The binder covers a patch of human lysosomal thioesterase PPT2 where helices, a strand and loops come together, presenting aromatic, charged and small side chains.

Target sequence: SYKPVIVVHGLFDSSYSFRHLLEYINETHPGTVVTVLDLFDGRESLRPLWEQVQGFREAVVPIMAKAPQGVHLICYSQGGLVCRALLSVMDDHNVDSFISLSSPQMGQYGDTDYLKWLFPTSMRSNLYRICYSPWGQEFSICNYWHDPHHDDLYLNASSFLALINGERDHPNATVWRKNFLRVGHLVLIGGPDDGVITPWQSSFFGFYDANETVLEMEEQLVYLRDSFGLKTLLARGAIVRCPMAGISHTAWHSNRTLYETCIEPWLS

Starting antibody Fv: VH: QVQLVQSGAEVKKPGSSVKVSCKASGGTFSNYAISWVRQAPGQGLEYLGYIIPIYGTANYNEKFKGRVTITADKSTSTAYMELSSLRSEDTAVYYCARGSKYFDWTPYYMDVWGQGTMVTVSS VL: DVVMTQSPLSLPVTLGQPASISCRSSQSLVHSDGDTYLYWFQQRPGQSPRRLIYKVSNRDSGVPDRFSGSGSGTDFTLKISRVEAEDVGVYYCMQGTYWPPTFGQGTKLEIK

The two are predicted to dock like this:
């Protein structure tokens, strides 16, 4: 039978959003146990990401214990950052495929309706003033805000992204890298028509340099230093890059072609 | 500098299909978006879709989904647009245009255009 | 789809005089990356479209400086400071912020 699938949702999201994805899995992999974790829904998704990681860790432990052959993770948007941190902090995870569905893995530098609603007078050029403060770091959105024009503030103030990327020293960095490297496959999904993730290449570990030129994964310092294992995973053939055009941010889990091309092959 | 050269004019009957080619020379092809746009006689411009050849996948305007197929051949630096179930309202000049590089995707730049291919559908 | 509305649709202009073309979108064209993907194209009689302006106000290489673009949000303008005979043709605005890209109806510029 097929490995169980654990689904982790994104910002201002809930388990209902994945009903089409569940339907597709049932059609192609009948009998698969799929659990969409119903934690940190709606406004609760604004809680600090380390708090969310702890809560999701507690929820996945019994699921993984019942599946000694392994599980798969499908993690959407902000949820992909939660999942990557889970893989780093859990020395006993048994994840085969980590499927990252349009997640801001290298951070976010884009004005969105959510940010305008939350911080109405802010623009991406000045949001660093809020996000790189202790108060701002209490919001999940700010935990992965990555202003390429204030890298020194990012490196000093980020309580989450700079740590899990190994961009700031942490006593657990070596252990986190070892744990993350236990994953069987890292499947990166995203595309140019997403409309929310900025730059959209963040879903593939690309990001802006100081001139807002996008550098791909292999040009990033965290890759070159192998800070959390990307270079090692790529050398093993464990990284799958599956870009797809024509999909908006809210449609990644409800597009059949995307599922069949980018997700289905990795749900052994 | 890149040039886009399209195949010649076509006259088709209703219900048939047409395949227009767009060959790139003088620059890189596979990692740039190639867009298709049409213009009926005396009318404005209408966007059909694009392909990024290094992906191998295309995106289509919903109006044409099911009738249009956009493909690319990286080895010959040629993009193709095929329109099926032709109707008289499909009579138009069809243009290809180069967009931005896939890695630094900038929406629908279309900075270099082909010369256009007239497709006439007559009953 | 985002509706792009141009005015005027026909613009007779005396040589050497200024011309102004308006373009309005049905929603804001500000992208999440902070840029506004509003483009202007020129189509001379019998020719392919040619891009003049990208991202509201940036002139392409080889475009004379008598052409300028401006605007923000939903309202955009293309100006020609002194119309020359070679400027005859149809001008289109296009938005690229939202899928699918959409064009205005076109403005036919003619010399009176």
């Amino acid at each position: 039978s097929y490995k169980p699938v654990i689904v982790v949702h994104g910002l201002f999201d809930s388990s209902y959003s994945f009903r089409h994805l569940l339907e597709y899995i049932n059609e192609t992999h009948p009998g698969t146990v799929v659990t969409v974790l119903d934690l940190f829904d709606g406004r609760e998704s604004l809680r600090p990401l380390w708090e969310q990681v702890q809560g999701f860790r507690e929820a996945v432990v019994p699921i993984m214990a019942k599946a000694p052959q392994g599980v798969h993770l499908i993690c959407y948007s902000q949820g992909g950052l939660v999942c990557r941190a889970l893989l780093s902090v859990m020395d006993d995870h048994n994840v085969d495929s980590f499927i990252s569905l349009s997640s801001p893995q290298m951070g976010q530098y884009g004005d969105t309706d959510y940010l305008k609603w939350l911080f109405p007078t802010s623009m991406r050029s000045n949001l660093y003033r809020i996000c790189y403060s202790p108060w701002g770091q209490e919001f999940s959105i700010c935990n992965y805000w990555h202003d390429p024009h204030h890298d020194d503030l990012y490196l000093n103030a980020s309580s989450f992204l700079a740590l899990i990327n190994g961009e700031r020293d942490h006593p657990n960095a070596t252990v986190w890298r070892k744990n993350f490297l236990r994953v069987g496959h890292l499947v990166l999904i995203g595309g140019p028509d997403d409309g929310v993730i900025t730059p959209w290449q963040s879903s593939f570990f690309g990001f802006y340099d100081a001139n807002e030129t996008v550098l791909e994964m292999e040009e990033q310092l965290v890759y070159l230093r192998d800070s959390f294992g990307l270079k090692t995973l790529l050398a093993r053939g464990a990284i799958v890059r599956c870009p797809m055009a024509g999909i908006s941010h809210t449609a990644w889990h409800s597009n059949r072609t995307l599922y069949e091309t980018c997700i289905e092959p990795w749900l052994s | 500098q890149v040039q886009l050269v399209q195949s010649g004019a076509e006259v088709k009957k209703p219900g048939s299909s047409v395949k227009v080619s767009c060959k790139a020379s003088g620059g890189t092809f596979s990692n740039y978006a190639i867009s298709w746009v049409r213009q009926a006689p005396g009318q404005g411009l209408e966007y059909l879709g694009y392909i990024i050849p290094i992906y191998g996948t295309a995106n289509y305007n919903e109006k044409f989904k099911g009738r249009v197929t956009i493909t690319a051949d990286k080895s010959t630096s040629t993009a193709y647009m095929e329109l099926s179930s032709l109707r008289s309202e499909d009579t138009a000049v069809y243009y290809c245009a180069r967009g931005s590089k896939y890695f630094d995707w900038t929406p629908y730049y279309m900075d270099v255009w082909g010369q256009g291919t007239m497709v006439t559908v007559s009953s | 789809d985002v509706v792009m509305t141009q005015s005027p649709l026909s613009l007779p202009v005396t040589l050497g005089q200024p011309a102004s073309i308006s373009c309005r979108s049905s929603q804001s064209l500000v992208h999440s990356d902070g840029d506004t993907y509003l483009y202007w194209f020129q189509q001379r009689p019998g020719q392919s479209p040619r891009r003049l302006i990208y991202k509201v106000s940036n002139r392409d290489s080889g475009v004379p400086d008598r052409f300028s673009g401006s605007g923000s949000g939903t309202d955009f303008t293309l100006k020609i400071s002194r119309v020359e005979a070679e400027d005859v043709g149809v001008y289109y605005c296009m938005q690229g912020t939202y899928w699918p890209p959409t064009f205005g109806q076109g403005t036919k510029l003619e010399i009176k």

Numbering runs sequentially along each chain. The target patch includes helical Trp200, Gln201 and Phe204, the strand from Arg241 to Pro243, and loops bearing Pro192, Asp193, Glu216 and Ala245. All structures and binding effects here are computed, and none has been tested experimentally. Each trial mutates the reference, the best design so far.

## Trial 1

What does VH W105S with VL D35N do to the starting design?

Result: The pair is predicted to be neutral. Neither design settles into a reliable binding arrangement, so there are no contacts to compare. The start remains the reference.

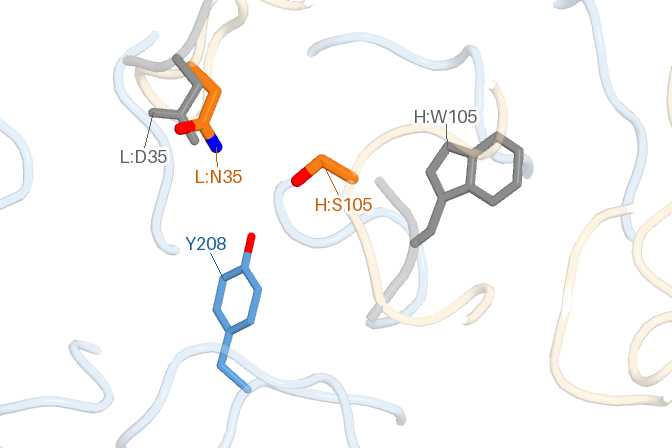
VH W105S and VL D35N near target Tyr208, with the old binder overlaid on the new pose, old side chains gray, new ones orange and target residues blue. The close-ups each come from a single predicted structure, whose polar contacts are dashed; the text follows the consensus of the predictions, so the two can differ.

## Trial 2

How does exchanging aromatic rings through VH Y102W fare?

Result: It scores far above the reference and replaces it. A defined complex emerges, with VH Trp102 in CDR-H3 lying against target Trp200, Phe204, Arg241 and Pro243. The larger indole probably spans this surface better than tyrosine's single ring.

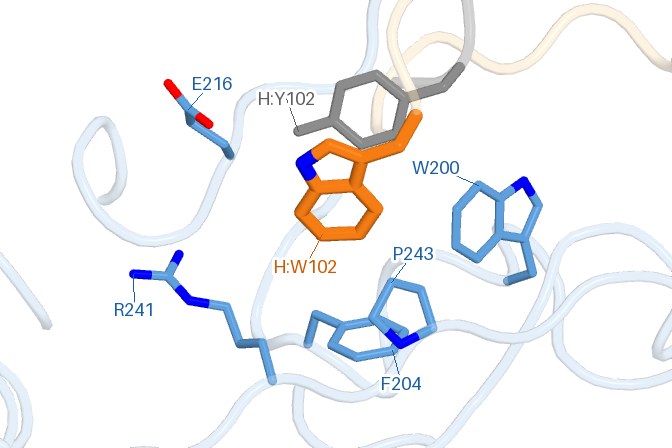
VH Y102W with target Trp200, Phe204, Arg241 and Pro243.

## Trial 3

What follows from VH I54E/W102Y with VL D35N?

Result: The combination is probably deleterious and is set aside. VH Tyr102 holds none of tryptophan's contacts, while the other two positions make no lasting contact before or after. This suggests the smaller ring is responsible.

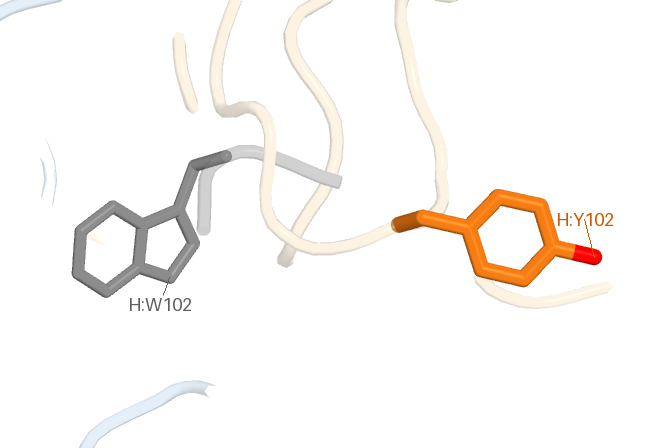
VH W102Y in overlay, with no target residue close enough to draw.

## Trial 4

And VH N31R/W102Y with VL D35N?

Result: This scores far below the reference. The model can no longer place the binder reliably. VH Asn31 in CDR-H1 and VL Asp35 have no stable contacts to lose, so suspicion again falls on removing VH Trp102, although the new arginine may contribute.

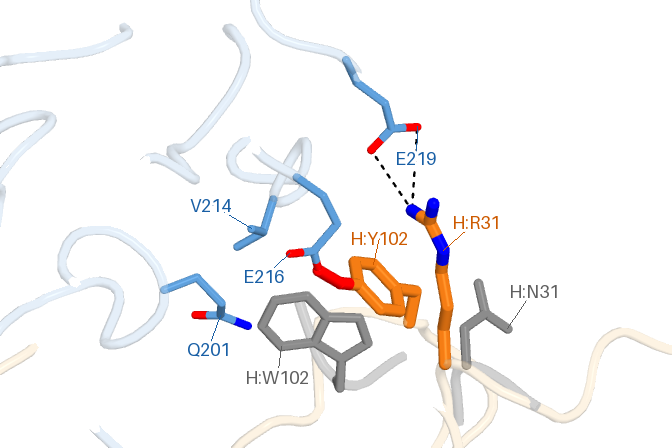
VH N31R/W102Y in overlay, with target Gln201, Val214, Glu216 and Glu219.

## Trial 5

How does the calculation treat VH W102M/Y108H with VL W99D?

Result: The set is strongly disfavored. In the reference, VH Tyr108 hydrogen-bonds to target Asp193 and touches Ala245, while VL Trp99 in CDR-L3 rests on target Gly246. Replacing both along with VH Trp102 leaves no dependable complex, and the blame cannot be divided.

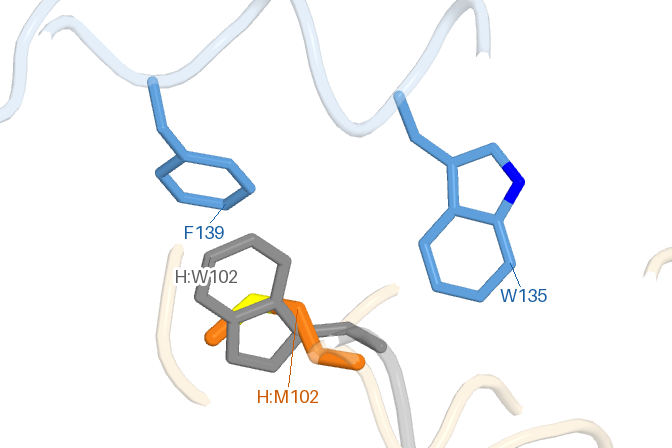
VH W102M in overlay, with target Trp135 and Phe139.

## Trial 6

What happens with VH Y108R alone?

Result: It is predicted to be strongly deleterious. Arginine might seem a natural partner for target Asp193, yet the binder loses its defined position. Tyrosine probably suits this spot because its rigid ring both positions a hydroxyl and offers a surface to target Ala245.

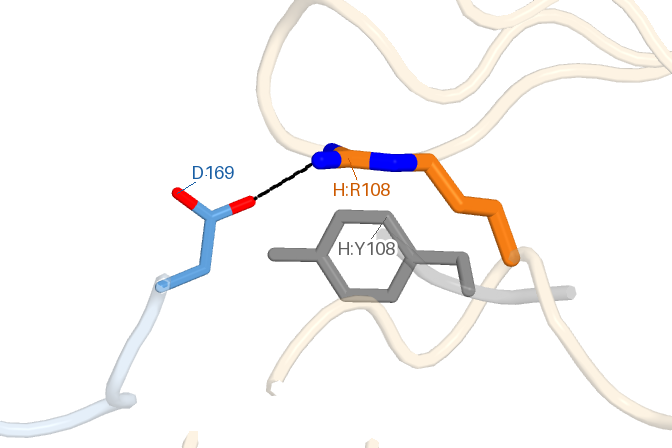
VH Y108R in overlay, with target Asp169.

## Trial 7

Where does VH W102Y/F103Y with VL D35N land?

Result: It scores far below the reference, with an uncertain binding arrangement. In the reference, VH Phe103 makes a backbone hydrogen bond to target Gln201 and nestles against Gln201, Gly206, Val214, Leu215 and Glu216. An added hydroxyl may fit poorly there, but losing VH Trp102 could suffice.

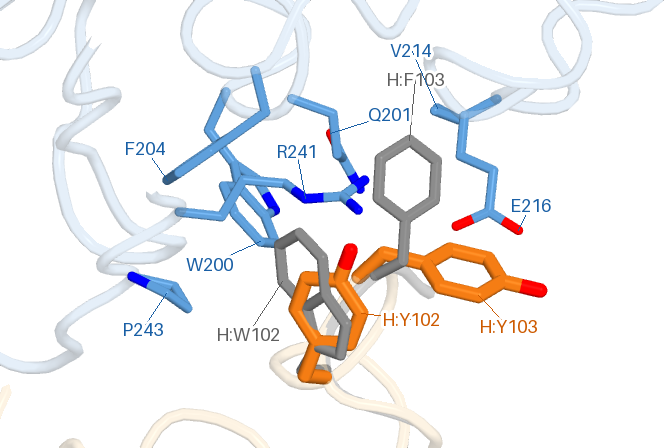
VH W102Y/F103Y with target Trp200, Gln201, Phe204, Glu216 and Pro243.

## Trial 8

What does VH I54D/W105S with VL D35N do?

Result: It is favored by the calculation and becomes the reference. VH Trp105 leans on target Pro192 and Ala245, whereas serine makes a backbone hydrogen bond to target Trp200. VH Pro107 and Asn59 take over the two vacated surfaces, and VL Trp99 gains a backbone hydrogen bond to target Asp193, though VH Thr57 loses its packing against target Pro243.

The other mutated positions make no persistent contact, so the smaller serine may be letting the loops settle. Two of these mutations are neutral in trial 1, suggesting that context matters.

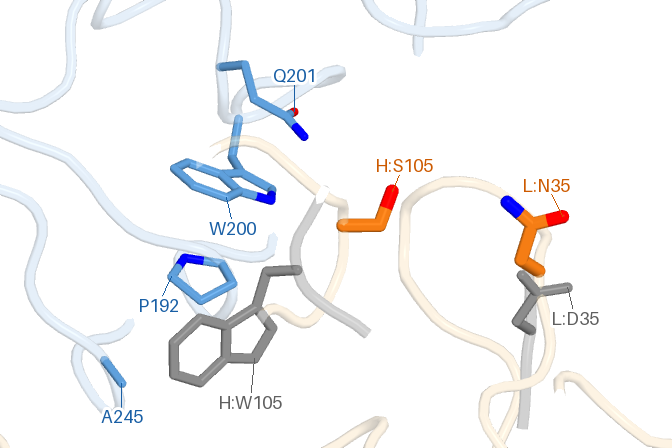
VH W105S and VL D35N with target Pro192, Trp200, Gln201 and Ala245.

## Trial 9

How does VH D54E/D104G compare?

Result: The pair is strongly disfavored by the calculation. VH Asp104 only grazes target Trp200 and Gln201, but glycine loses even that, and VH Trp102 parts from target Arg241. VH position 54 stays out of steady contact. Glycine's flexibility may unsettle CDR-H3, though its effect is not isolated.

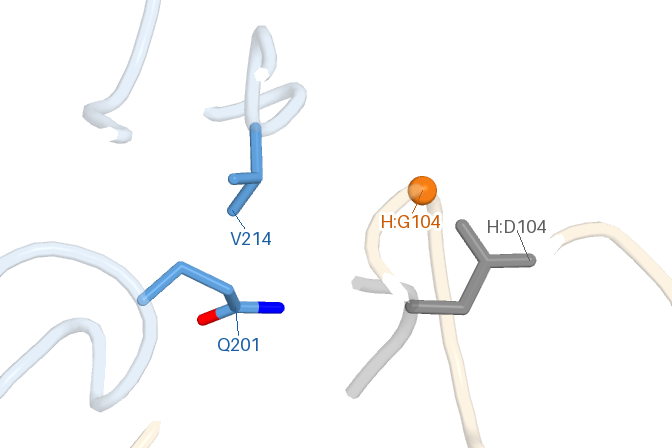
VH D104G with target Gln201 and Val214.

## Trial 10

What about VH F103K with VL W99L?

Result: This is predicted to be strongly deleterious. In the reference, VH Phe103 lies against target Gln201 and Glu216, and VL Trp99 covers target Ala245 and Gly246. Without them, no reliable complex forms in the model. Any attraction between lysine and Glu216 apparently cannot replace the two rings.

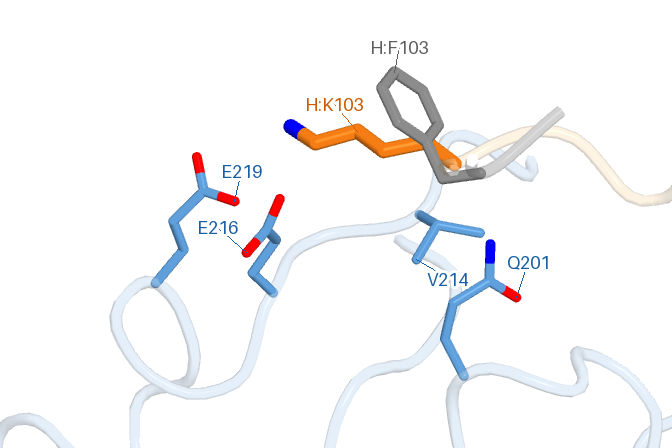
VH F103K in overlay, with target Gln201, Val214, Glu216 and Glu219.

## Trial 11

What comes of VH D54E/N59H in CDR-H2?

Result: It probably scores below the reference and is not kept. Histidine preserves asparagine's hydrogen bond to the target Ala245 backbone but shifts its packing from Ala245 to Met244 and Gly246. The contacts that VH Ser105, VH Pro107 and VL Trp99 gain in trial 8 disappear, perhaps because the bulkier ring displaces the binder.

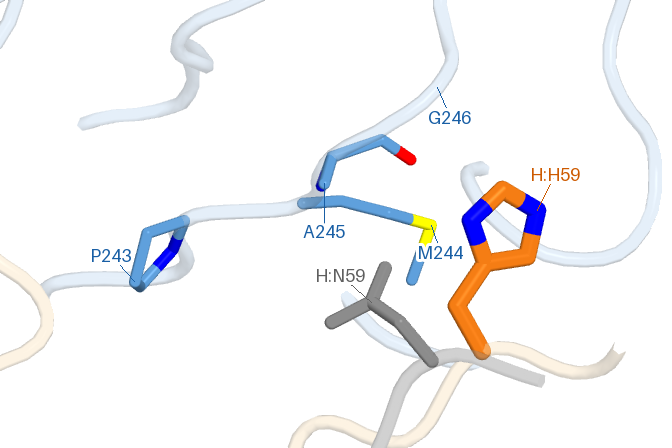
VH N59H with target Pro243, Met244, Ala245 and Gly246.

## Trial 12

How does VH D54E/T57V fare?

Result: It is disfavored by the calculation. VH Thr57 touches target Cys242 and hydrogen-bonds to the Pro243 backbone. Valine, similar in size but without a hydroxyl, meets target Met244 instead. VH Asn59 and Ser105 lose contacts, and new packing by VH Thr106 and Pro107 apparently fails to compensate. The missing hydroxyl is a plausible cause.

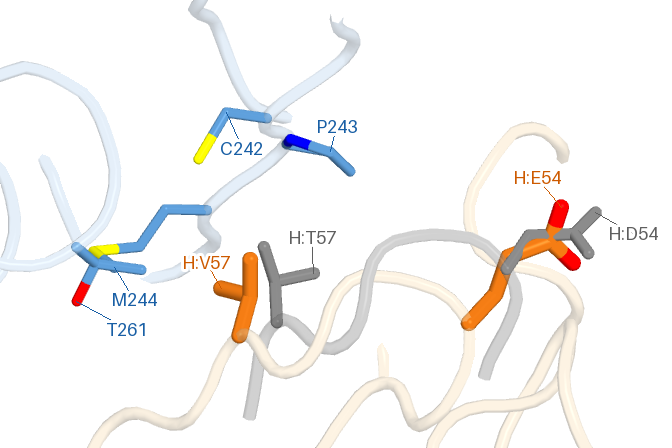
VH D54E/T57V with target Cys242, Pro243, Met244 and Thr261.

## Trial 13

What is the effect of VH A33Y/D54E/F103L?

Result: The set scores far above the reference and takes its place. VH Tyr33 in CDR-H1 reaches target Ala245, which alanine does not. VH Leu103 keeps phenylalanine's contacts with target Gln201 and Glu216 and adds Trp200 and Phe204, while VH Glu54 has no steady partner.

VH Thr57 regains packing against target Pro243, although VH Asn59 loses its packing and VH Ser105 and VL Trp99 lose their backbone hydrogen bonds. The branched leucine and added ring may both improve the fit, but neither is tested alone.

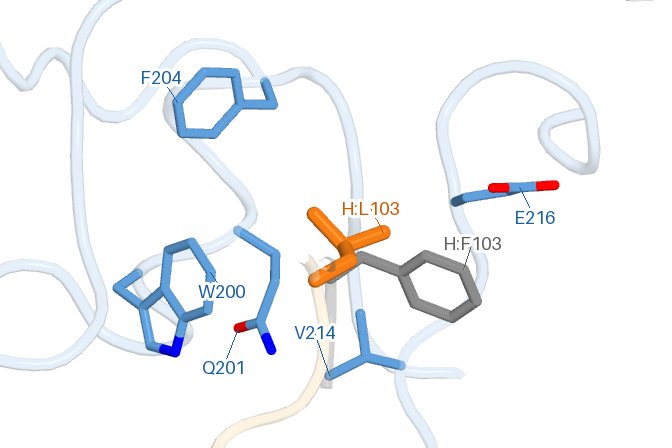
VH F103L with target Trp200, Gln201, Phe204 and Glu216.

## Trial 14

What does leucine do one position earlier, in VH W102L?

Result: It is predicted to be strongly deleterious. Tryptophan's contacts with target Phe204, Arg241 and Pro243 give way to a glancing touch on Glu216. VH Tyr33, Thr57 and Leu103 each lose packing, and VH Asp104 approaches the like-charged target Glu216. Hydrophobicity without the broad ring seems insufficient.

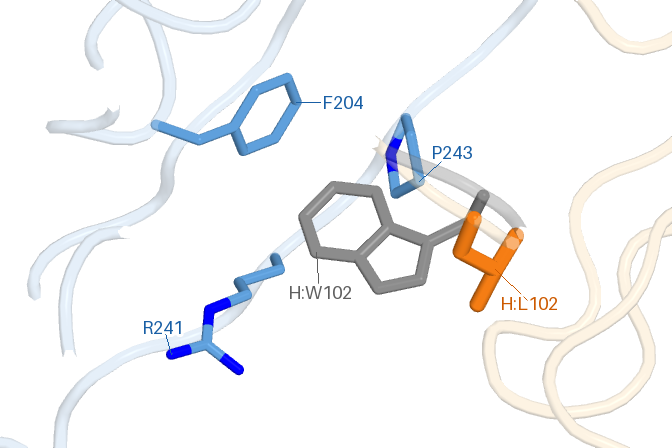
VH W102L with target Phe204, Arg241 and Pro243.

## Trial 15

How does VH L103F with VL H31R/S32F compare?

Result: It scores slightly below the reference and is not adopted. In CDR-L1, VL Arg31 keeps histidine's hydrogen bond to the target Pro192 backbone and adds a salt bridge to Asp193. VL Phe32 touches target Gly195, as serine does. VH Phe103 gives up target Trp200 and Phe204, which may outweigh any gain in VL.

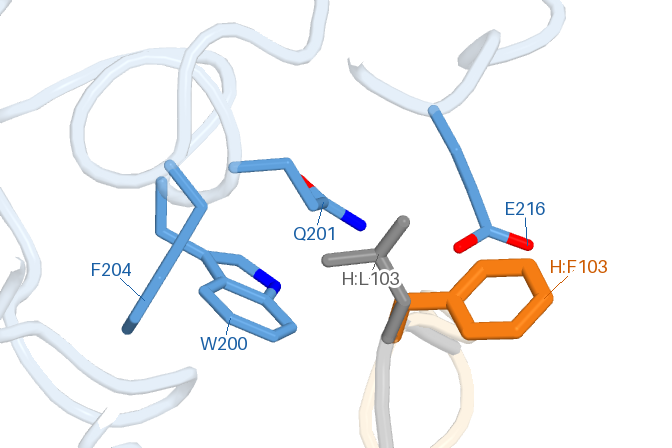
VH L103F with target Trp200, Gln201, Phe204 and Glu216.

## What the target wants

The best design comes from trial 13. It carries VH A33Y/I54E/Y102W/F103L/W105S and VL D35N, and scores far above the start.

Its sequence: VH: QVQLVQSGAEVKKPGSSVKVSCKASGGTFSNYYISWVRQAPGQGLEYLGYIIPEYGTANYNEKFKGRVTITADKSTSTAYMELSSLRSEDTAVYYCARGSKWLDSTPYYMDVWGQGTMVTVSS VL: DVVMTQSPLSLPVTLGQPASISCRSSQSLVHSDGNTYLYWFQQRPGQSPRRLIYKVSNRDSGVPDRFSGSGSGTDFTLKISRVEAEDVGVYYCMQGTYWPPTFGQGTKLEIK

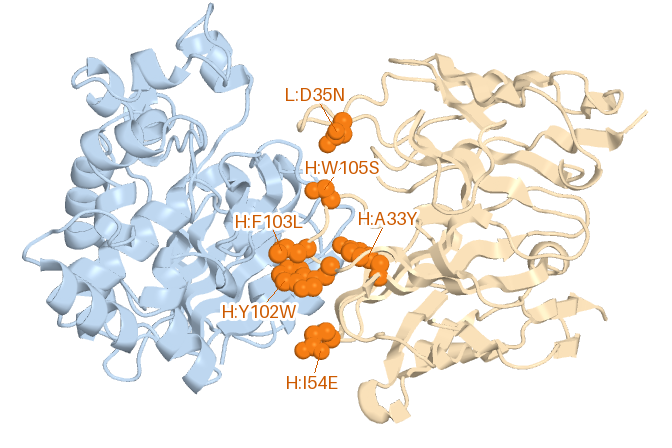
The final complex, with the target pale blue, the binder pale orange and side chains that differ from the start as orange spheres.

The predictions most clearly favor two aromatic residues: VH Trp102, spread across target Phe204, Arg241 and Pro243, and VH Tyr108, hydrogen-bonded to target Asp193. Single mutations support both.

With less certainty, they favor leucine at VH 103 against the target's helical aromatics, a small polar residue at VH 105, and tyrosine at VH 33 beside target Ala245. They also lean toward keeping VH Thr57 and Asn59 for hydrogen bonds to the target backbone, and VL Trp99 over target Gly246. VH 54 and VL 35 show no direct role.

The calculations argue against smaller side chains at VH 102 and, more tentatively, glycine at VH 104. They also disfavor trading a well-packed ring for a charge merely because an opposite charge lies nearby.